The target was the cell filamentation protein Fic from Corynebacterium, or a domain of it: MTPEQLLLVAREFCAQHKVTVTNFGALVAAASLSTAKMEGIAIHGNRVQAARAMRDLLVAYPALNAHNDAFATVCARVYMEIEDRLSLR

The starting binder was an antibody Fv: VH: QVQLQQSGDDLVKPGASVKLSCKASGYTSILDNMDWIKQRPGQGLEWIGRILLLFGWTYYNEIFKGKATLTVDISSSTAYIQLSSLSSEDSAVYFCARRDIELWALDYWGQGTSVTVSS VL: DIQMTQSPASLSASVGETVTITCRTSGDISNRLAWYQQKQGKSPQLLVYNANSLADGVPSRFSGSGSVTQYTLKISSLQPEDFGNYYCQHNLFTPPTFGGGTKVEIK

In silico complex, binder last:
Amino acid sequence: MTPEQLLLVAREFCAQHKVTVTNFGALVAAASLSTAKMEGIAIHGNRVQAARAMRDLLVAYPALNAHNDAFATVCARVYMEIEDRLSLR
Amino acid sequence: QVQLQQSGDDLVKPGASVKLSCKASGYTSILDNMDWIKQRPGQGLEWIGRILLLFGWTYYNEIFKGKATLTVDISSSTAYIQLSSLSSEDSAVYFCARRDIELWALDYWGQGTSVTVSS
Amino acid sequence: DIQMTQSPASLSASVGETVTITCRTSGDISNRLAWYQQKQGKSPQLLVYNANSLADGVPSRFSGSGSVTQYTLKISSLQPEDFGNYYCQHNLFTPPTFGGGTKVEIK
């Protein structure tokens, strides 16, 4: 998931839940975590583990002024949808 | 309250195409998805495909590739399914259903559109 | 593709009985399982999501349980309005397949 894709998710979530982004660095960190690799090997063993890691990061390092647990869940699920599409190709 | 209003039932000839609509009203989010489901008379539910409203991306059950095309018009909150090269096997009720991203389930269903392909 | 096997295909029970419907999957779906009720001539309605969470407005006599590859819908104290068809669906992989359905009839 790219930082631009995650920002689109955040914008729509914030509009729906009437909240604001207070920590843009958390969004960049979460997006970077979702694609992280070491020595050409993905840090996460599969897309479910990567989604869980992204969720846990956003819970621990909040991006929004409120509703961060729900936001973290939505981000992880959008990540799963994106990765499901890529797996089918 | 979310409502999904589907287009009226259709009687079509073999070889034709049909385009069905599903208009969402009430509270909806473009973070959610729209799924399409087929049900032949007296039979179970068959997943056709999904459109991700935020990105406009489509996912198809392999058996419906080439048969079904999913589109959406965000400005009118309307999702569409086009069925091509119709045959008797395509005679069924077609449902649209919202997949809530926070529930990860189909929480609102349209009333269904019956398509009958006559010989 | 994940195969979804529902059992039984049909059952009959008296009002007040407890019935159990089982959905077995061909692979681990990590509790990404939903249950739907469809009454004759109507659209399906969500009962349970994430294997064990009740949808809003669903009576507490419905409950979901299970994990990994075996999931259960339980209807305690069956009521006349509970007859119809019940379907499981996974939502972890594409395609998110449905089970074959279970018809519940009230005696």

The site lay on the target's helices, where nonpolar V9, F13, V74, M80 and I82 mixed with charged E12, R77, E81, D84 and R85. Binder residues are marked heavy or light and numbered sequentially along each chain; unmarked residues belong to the target. All structures and outcomes were computed, not measured. Each candidate was built on the best design so far, called the template.

## Candidate 1

With heavy W57→F and heavy W104→Y in place, predicted binding fell sharply. Heavy W57 in CDR-H2 had rested against target I82 and R85, and heavy W104 in CDR-H3 against R77 and M80. Smaller rings may have covered less surface, but no reliable pose emerged to show which swap mattered.

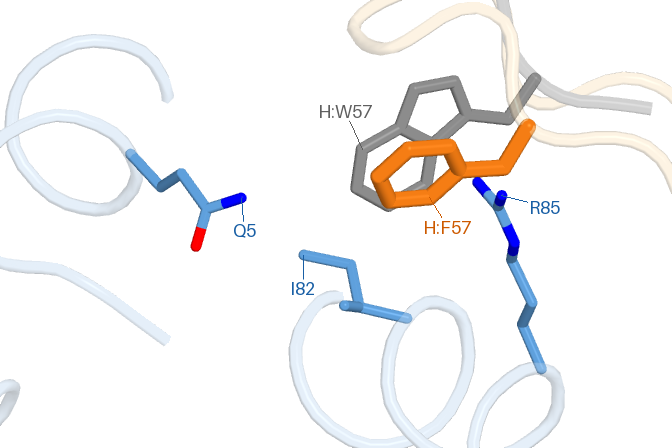
Heavy W57→F, with the old side chain gray, the new one orange, and target Q5, I82 and R85 blue. The close-ups each come from a single predicted structure, whose polar contacts are dashed; the discussion ignores those that don't recur across predictions.

## Candidate 2

Heavy Y27→F, L52→F and Y59→W, with light T94→V, gave what was predicted to be a much poorer binder than the template. Heavy Y27, heavy Y59 and light T94 had hydrogen-bonded to target Q16, the E81 backbone and D84, respectively, while heavy L52 lay against E81. Removing three hydroxyls was a plausible cost, though the new pose was uncertain.

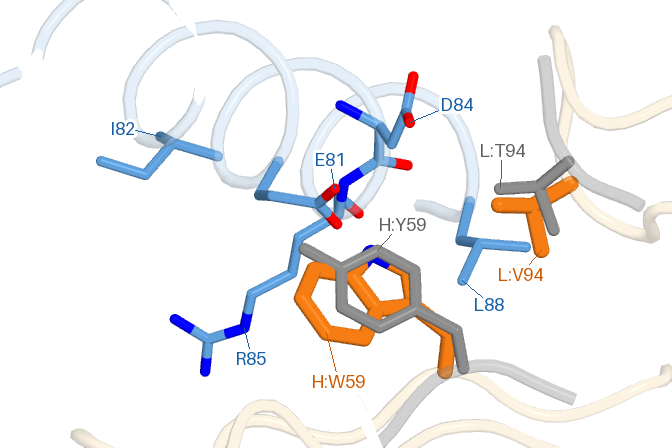
Heavy Y59→W and light T94→V beside target E81, D84 and R85.

## Candidate 3

The form carrying heavy I30→D, W57→F, Y59→W and R99→T was predicted to grip the target far less tightly. It could not be placed with confidence. Threonine could not replace heavy R99's salt bridge to target E81, and aspartate put a negative charge where heavy I30 had touched acidic E12. Either could have hurt, as could the aromatic swaps.

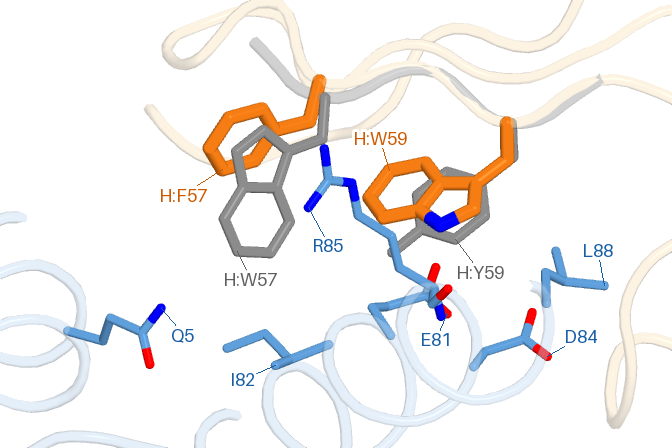
Heavy Y59→W and W57→F, laid onto the template's pose near target E81, I82 and R85.

## Candidate 4

With heavy W104→E in place, predicted binding stayed about level. Glutamate gave up tryptophan's contact with target M80 but still lay along R77, now forming a salt bridge. Elsewhere, light F93 picked up M80 and heavy R50 lost its salt bridge to E81. The gains and losses apparently balanced, and the template was kept.

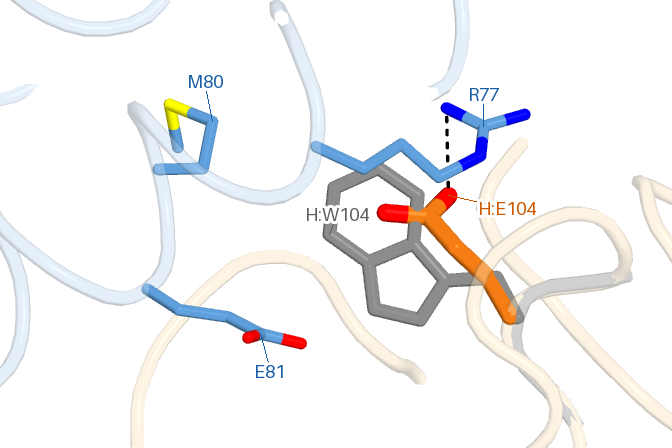
Heavy W104→E beside target R77, M80 and E81.

## Candidate 5

Heavy S29→Q, L54→F, Y59→W and I101→W made for a much poorer binder in the prediction. All four enlarged residues already in contact, including heavy L54 against target V9 and heavy I101 against V74 and R77. Crowding was a reasonable guess, with no dependable pose to confirm it.

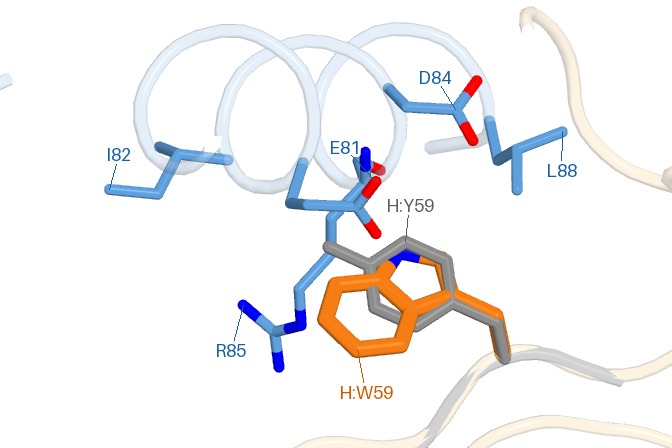
Heavy Y59→W, laid onto the template's pose near target E81, D84 and R85.

## Candidate 6

The form with heavy S29→N, L31→R and L54→V plus light L92→V was expected to hold the target far more loosely. Heavy L31 in CDR-H1 had nestled against target V9, E12 and F13, a largely nonpolar patch that may suit arginine poorly. Shortening heavy L54 could also have cost contact with V9. The pose remained unresolved.

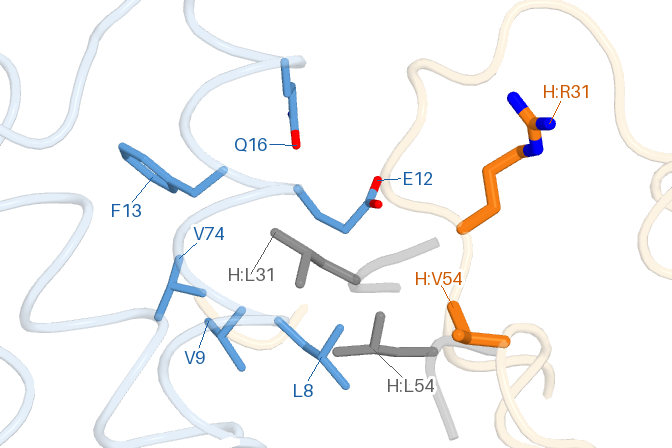
Heavy L31→R and L54→V, laid onto the template's pose near target V9, E12 and F13.

## Candidate 7

With light R32→Y in place, predicted binding rose sharply. This CDR-L1 arginine had made no steady contact, whereas tyrosine settled against target V48 and M80. Heavy F55 also gained L8 and V78, while heavy W104 left M80. The benefit may have come from covering nonpolar surface, shedding a positive charge, or both. This candidate became the template.

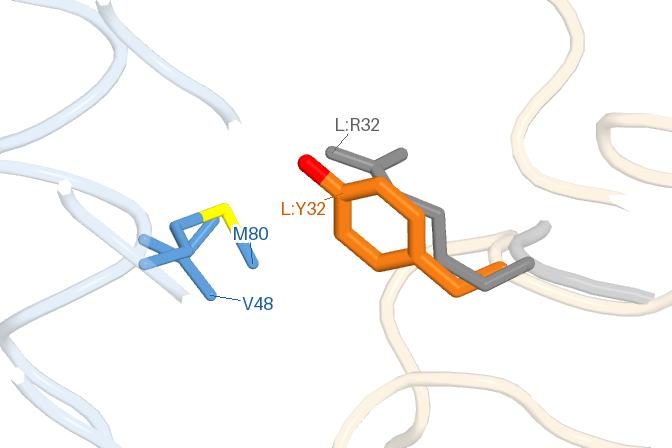
Light R32→Y beside target V48 and M80.

## Candidate 8

Heavy F55→H and Y59→D gave a binder predicted to be on par with the template. Histidine lost the phenylalanine's contacts with target Q5, L8 and V78, kept I82 and hydrogen-bonded to E81. Aspartate traded the tyrosine's bond to the E81 backbone for a salt bridge with R85. New polar contacts seemed to offset the losses, and neither swap was carried forward.

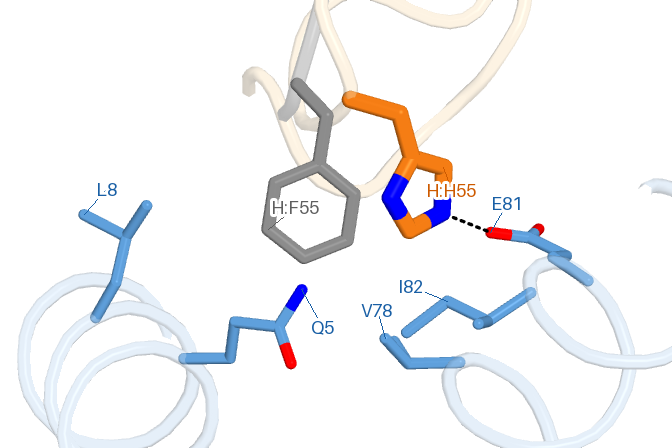
Heavy F55→H among target Q5, L8, V78, E81 and I82.

## Candidate 9

The heavy W57→D form was predicted to grip less tightly. Tryptophan had covered target I82 and R85, but aspartate only grazed I82 and formed no salt bridge with R85. This single swap suggested that a broad surface mattered more here than a complementary charge.

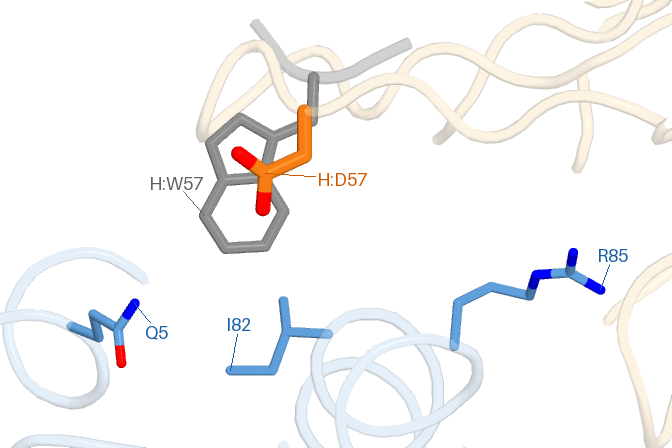
Heavy W57→D beside target Q5, I82 and R85.

## Candidate 10

With heavy S29→V and light Y32→K, L92→H and F93→Y in place, modelled binding dropped steeply. Lysine put a positive charge back at light 32 and removed the ring covering target V48 and M80, while valine lacked the hydroxyl with which heavy S29 had bonded to Q16. Without a trustworthy pose, both explanations stayed tentative.

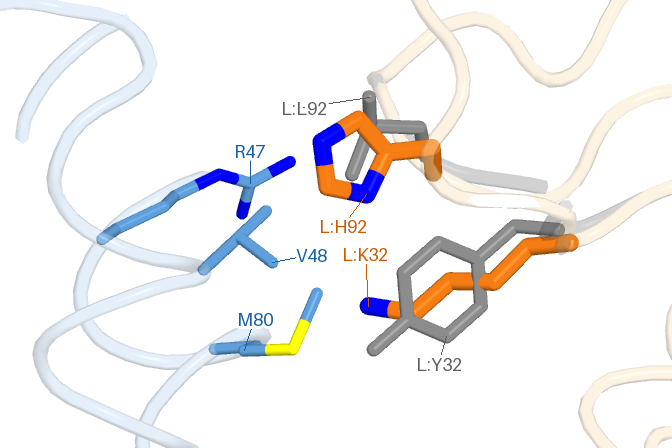
Light L92→H and Y32→K, laid onto the template's pose near target R47, V48 and M80.

## Candidate 11

Heavy L52→D and E102→D, with light Y32→F and L92→K, produced a far poorer predicted binder. The antibody adopted a different pose, with light F32 against target A66 and H67 instead of V48 and M80. In the old pose, heavy D52 would have sat near E81 and light K92 near R47, so repulsion between like charges may have driven the move.

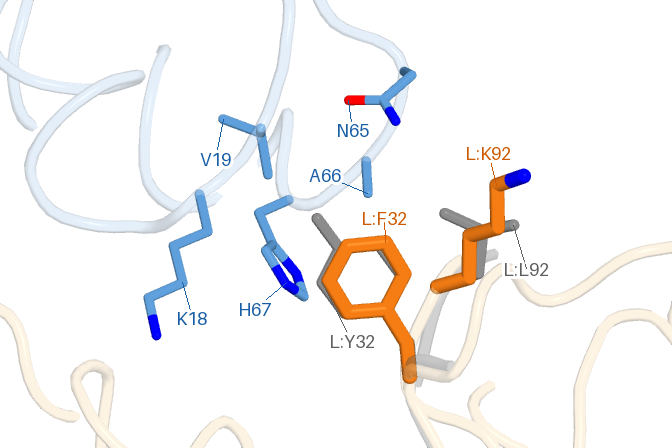
Light Y32→F and L92→K near target N65, A66 and H67, with the template laid onto the new pose.

## Candidate 12

The form with heavy L31→H and E102→Q was predicted to grip far less tightly. Heavy L31 had contacted target E12, F13 and V74, whereas heavy E102 bonded to R77 through its backbone, which glutamine could also do. No convincing pose emerged, but as in candidate 6, a more polar residue at heavy 31 was a suspect.

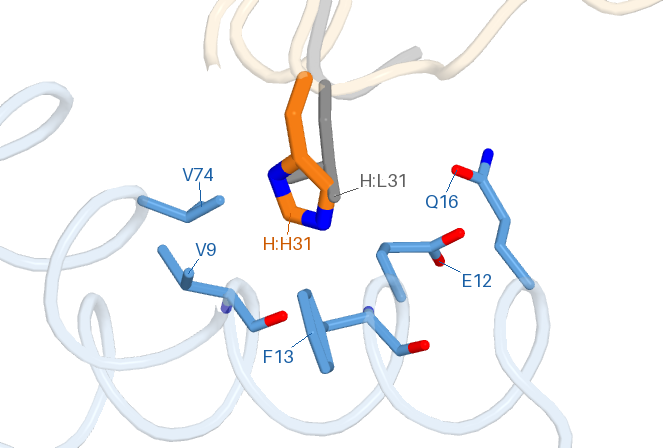
Heavy L31→H among target V9, E12, F13 and V74.

## Candidate 13

With heavy T58→L and light Y32→A in place, predicted binding rose. The swapped residues' own contacts did not explain it: heavy 58 lost its backbone hydrogen bond to target R85, and light 32 lost V48 and M80. Gains elsewhere may have compensated, as heavy N33 bonded to E81, heavy Y59 met D84 and light L92 reached M80. Both swaps entered the template.

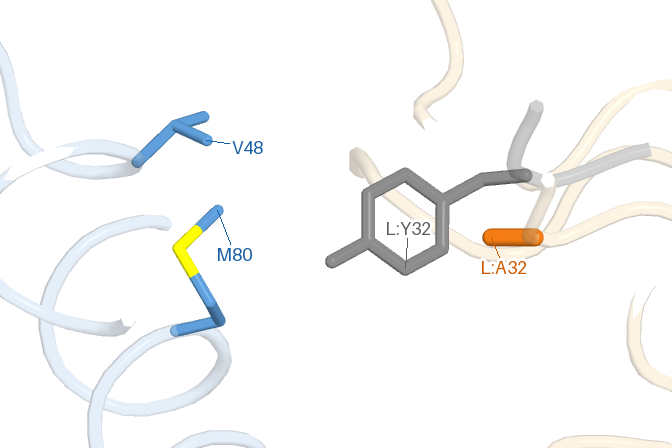
Light Y32→A beside target V48 and M80.

## Candidate 14

Heavy S29→Y, L54→H and F55→L, with light F93→M, gave a binder expected to be much poorer than the template. Heavy Y29 gained contact with target E12, F13 and Q16, but heavy L31 lost F13. Heavy H54 left L8, heavy L55 only brushed L8 where phenylalanine had also covered Q5, V78 and I82, and light M93 let go of V48 and M80. The lost nonpolar packing probably outweighed the gain.

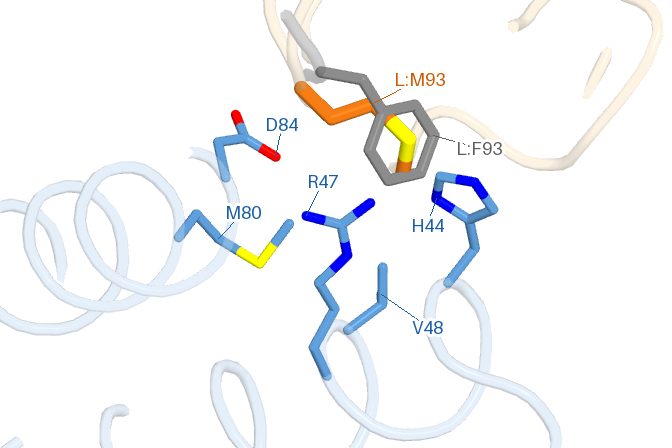
Light F93→M near target R47, V48, M80 and D84.

## Candidate 15

The form with heavy Y59→L and W104→Y plus light A32→Y and F93→N was predicted to grip more tightly. Heavy Y104 kept contact with target R77, hydrogen-bonded to its backbone and reached E81. Light Y32 reclaimed V48 and M80 as light N93 withdrew from them, while heavy L59 lost the bond to E81 and made only glancing contacts. The new tyrosines may have outweighed these losses, though no swap was isolated. All four were kept.

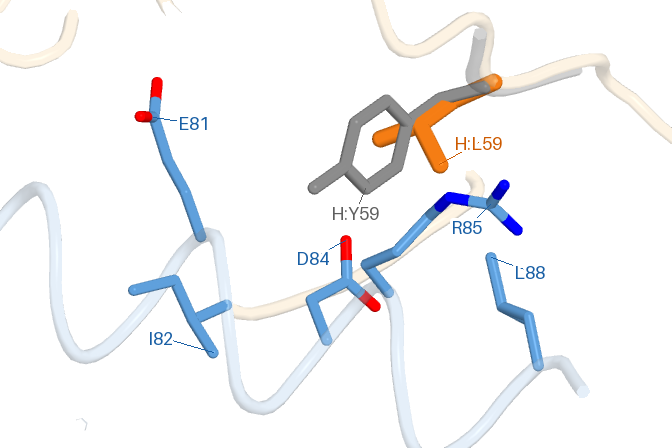
Heavy Y59→L near target E81, D84, R85 and L88.

## The resulting design

Candidate 15 was the best overall, with far better predicted binding than the start. It carried heavy T58→L, Y59→L and W104→Y, and light R32→Y and F93→N.

Its sequence was: VH: QVQLQQSGDDLVKPGASVKLSCKASGYTSILDNMDWIKQRPGQGLEWIGRILLLFGWLLYNEIFKGKATLTVDISSSTAYIQLSSLSSEDSAVYFCARRDIELYALDYWGQGTSVTVSS VL: DIQMTQSPASLSASVGETVTITCRTSGDISNYLAWYQQKQGKSPQLLVYNANSLADGVPSRFSGSGSVTQYTLKISSLQPEDFGNYYCQHNLNTPPTFGGGTKVEIK

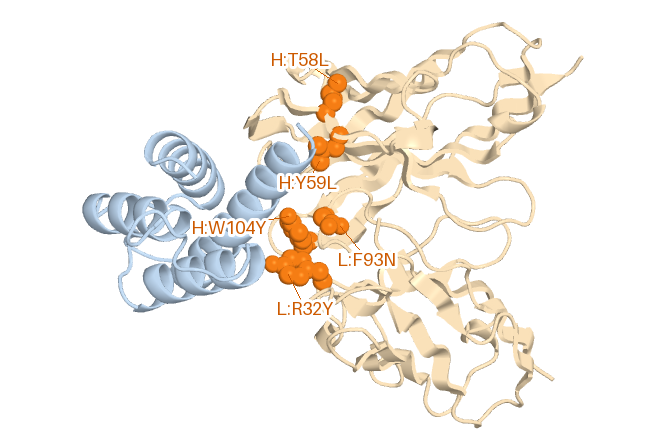
The final complex, with the target pale blue, the binder pale orange and side chains that differ from the start as orange spheres.

The predictions favored nonpolar cover along the target's helices: heavy L31 on V9 and F13, heavy L54 and F55 around L8, heavy I101 on V74 and V78, and a broad ring at heavy 57 over I82 and R85. Polar partners accompanied them, with heavy Y27 and S29 at Q16, heavy N33 and R99 at E81, and light T94 at D84, although none of these was swapped alone.

At light 32, the predictions strongly preferred tyrosine to arginine, though alanine also appeared in an improved design where other residues covered V48 and M80. Heavy 104 accepted an aromatic or an acid against R77, and heavy 55 and 59 together tolerated polar residues that found partners. The predictions argued against aspartate at heavy 57 and positive charge at light 32. Less certainly, since those swaps came in groups, they also disfavored polar residues at heavy 31, tryptophan at heavy 59, and like charges placed beside the target's own.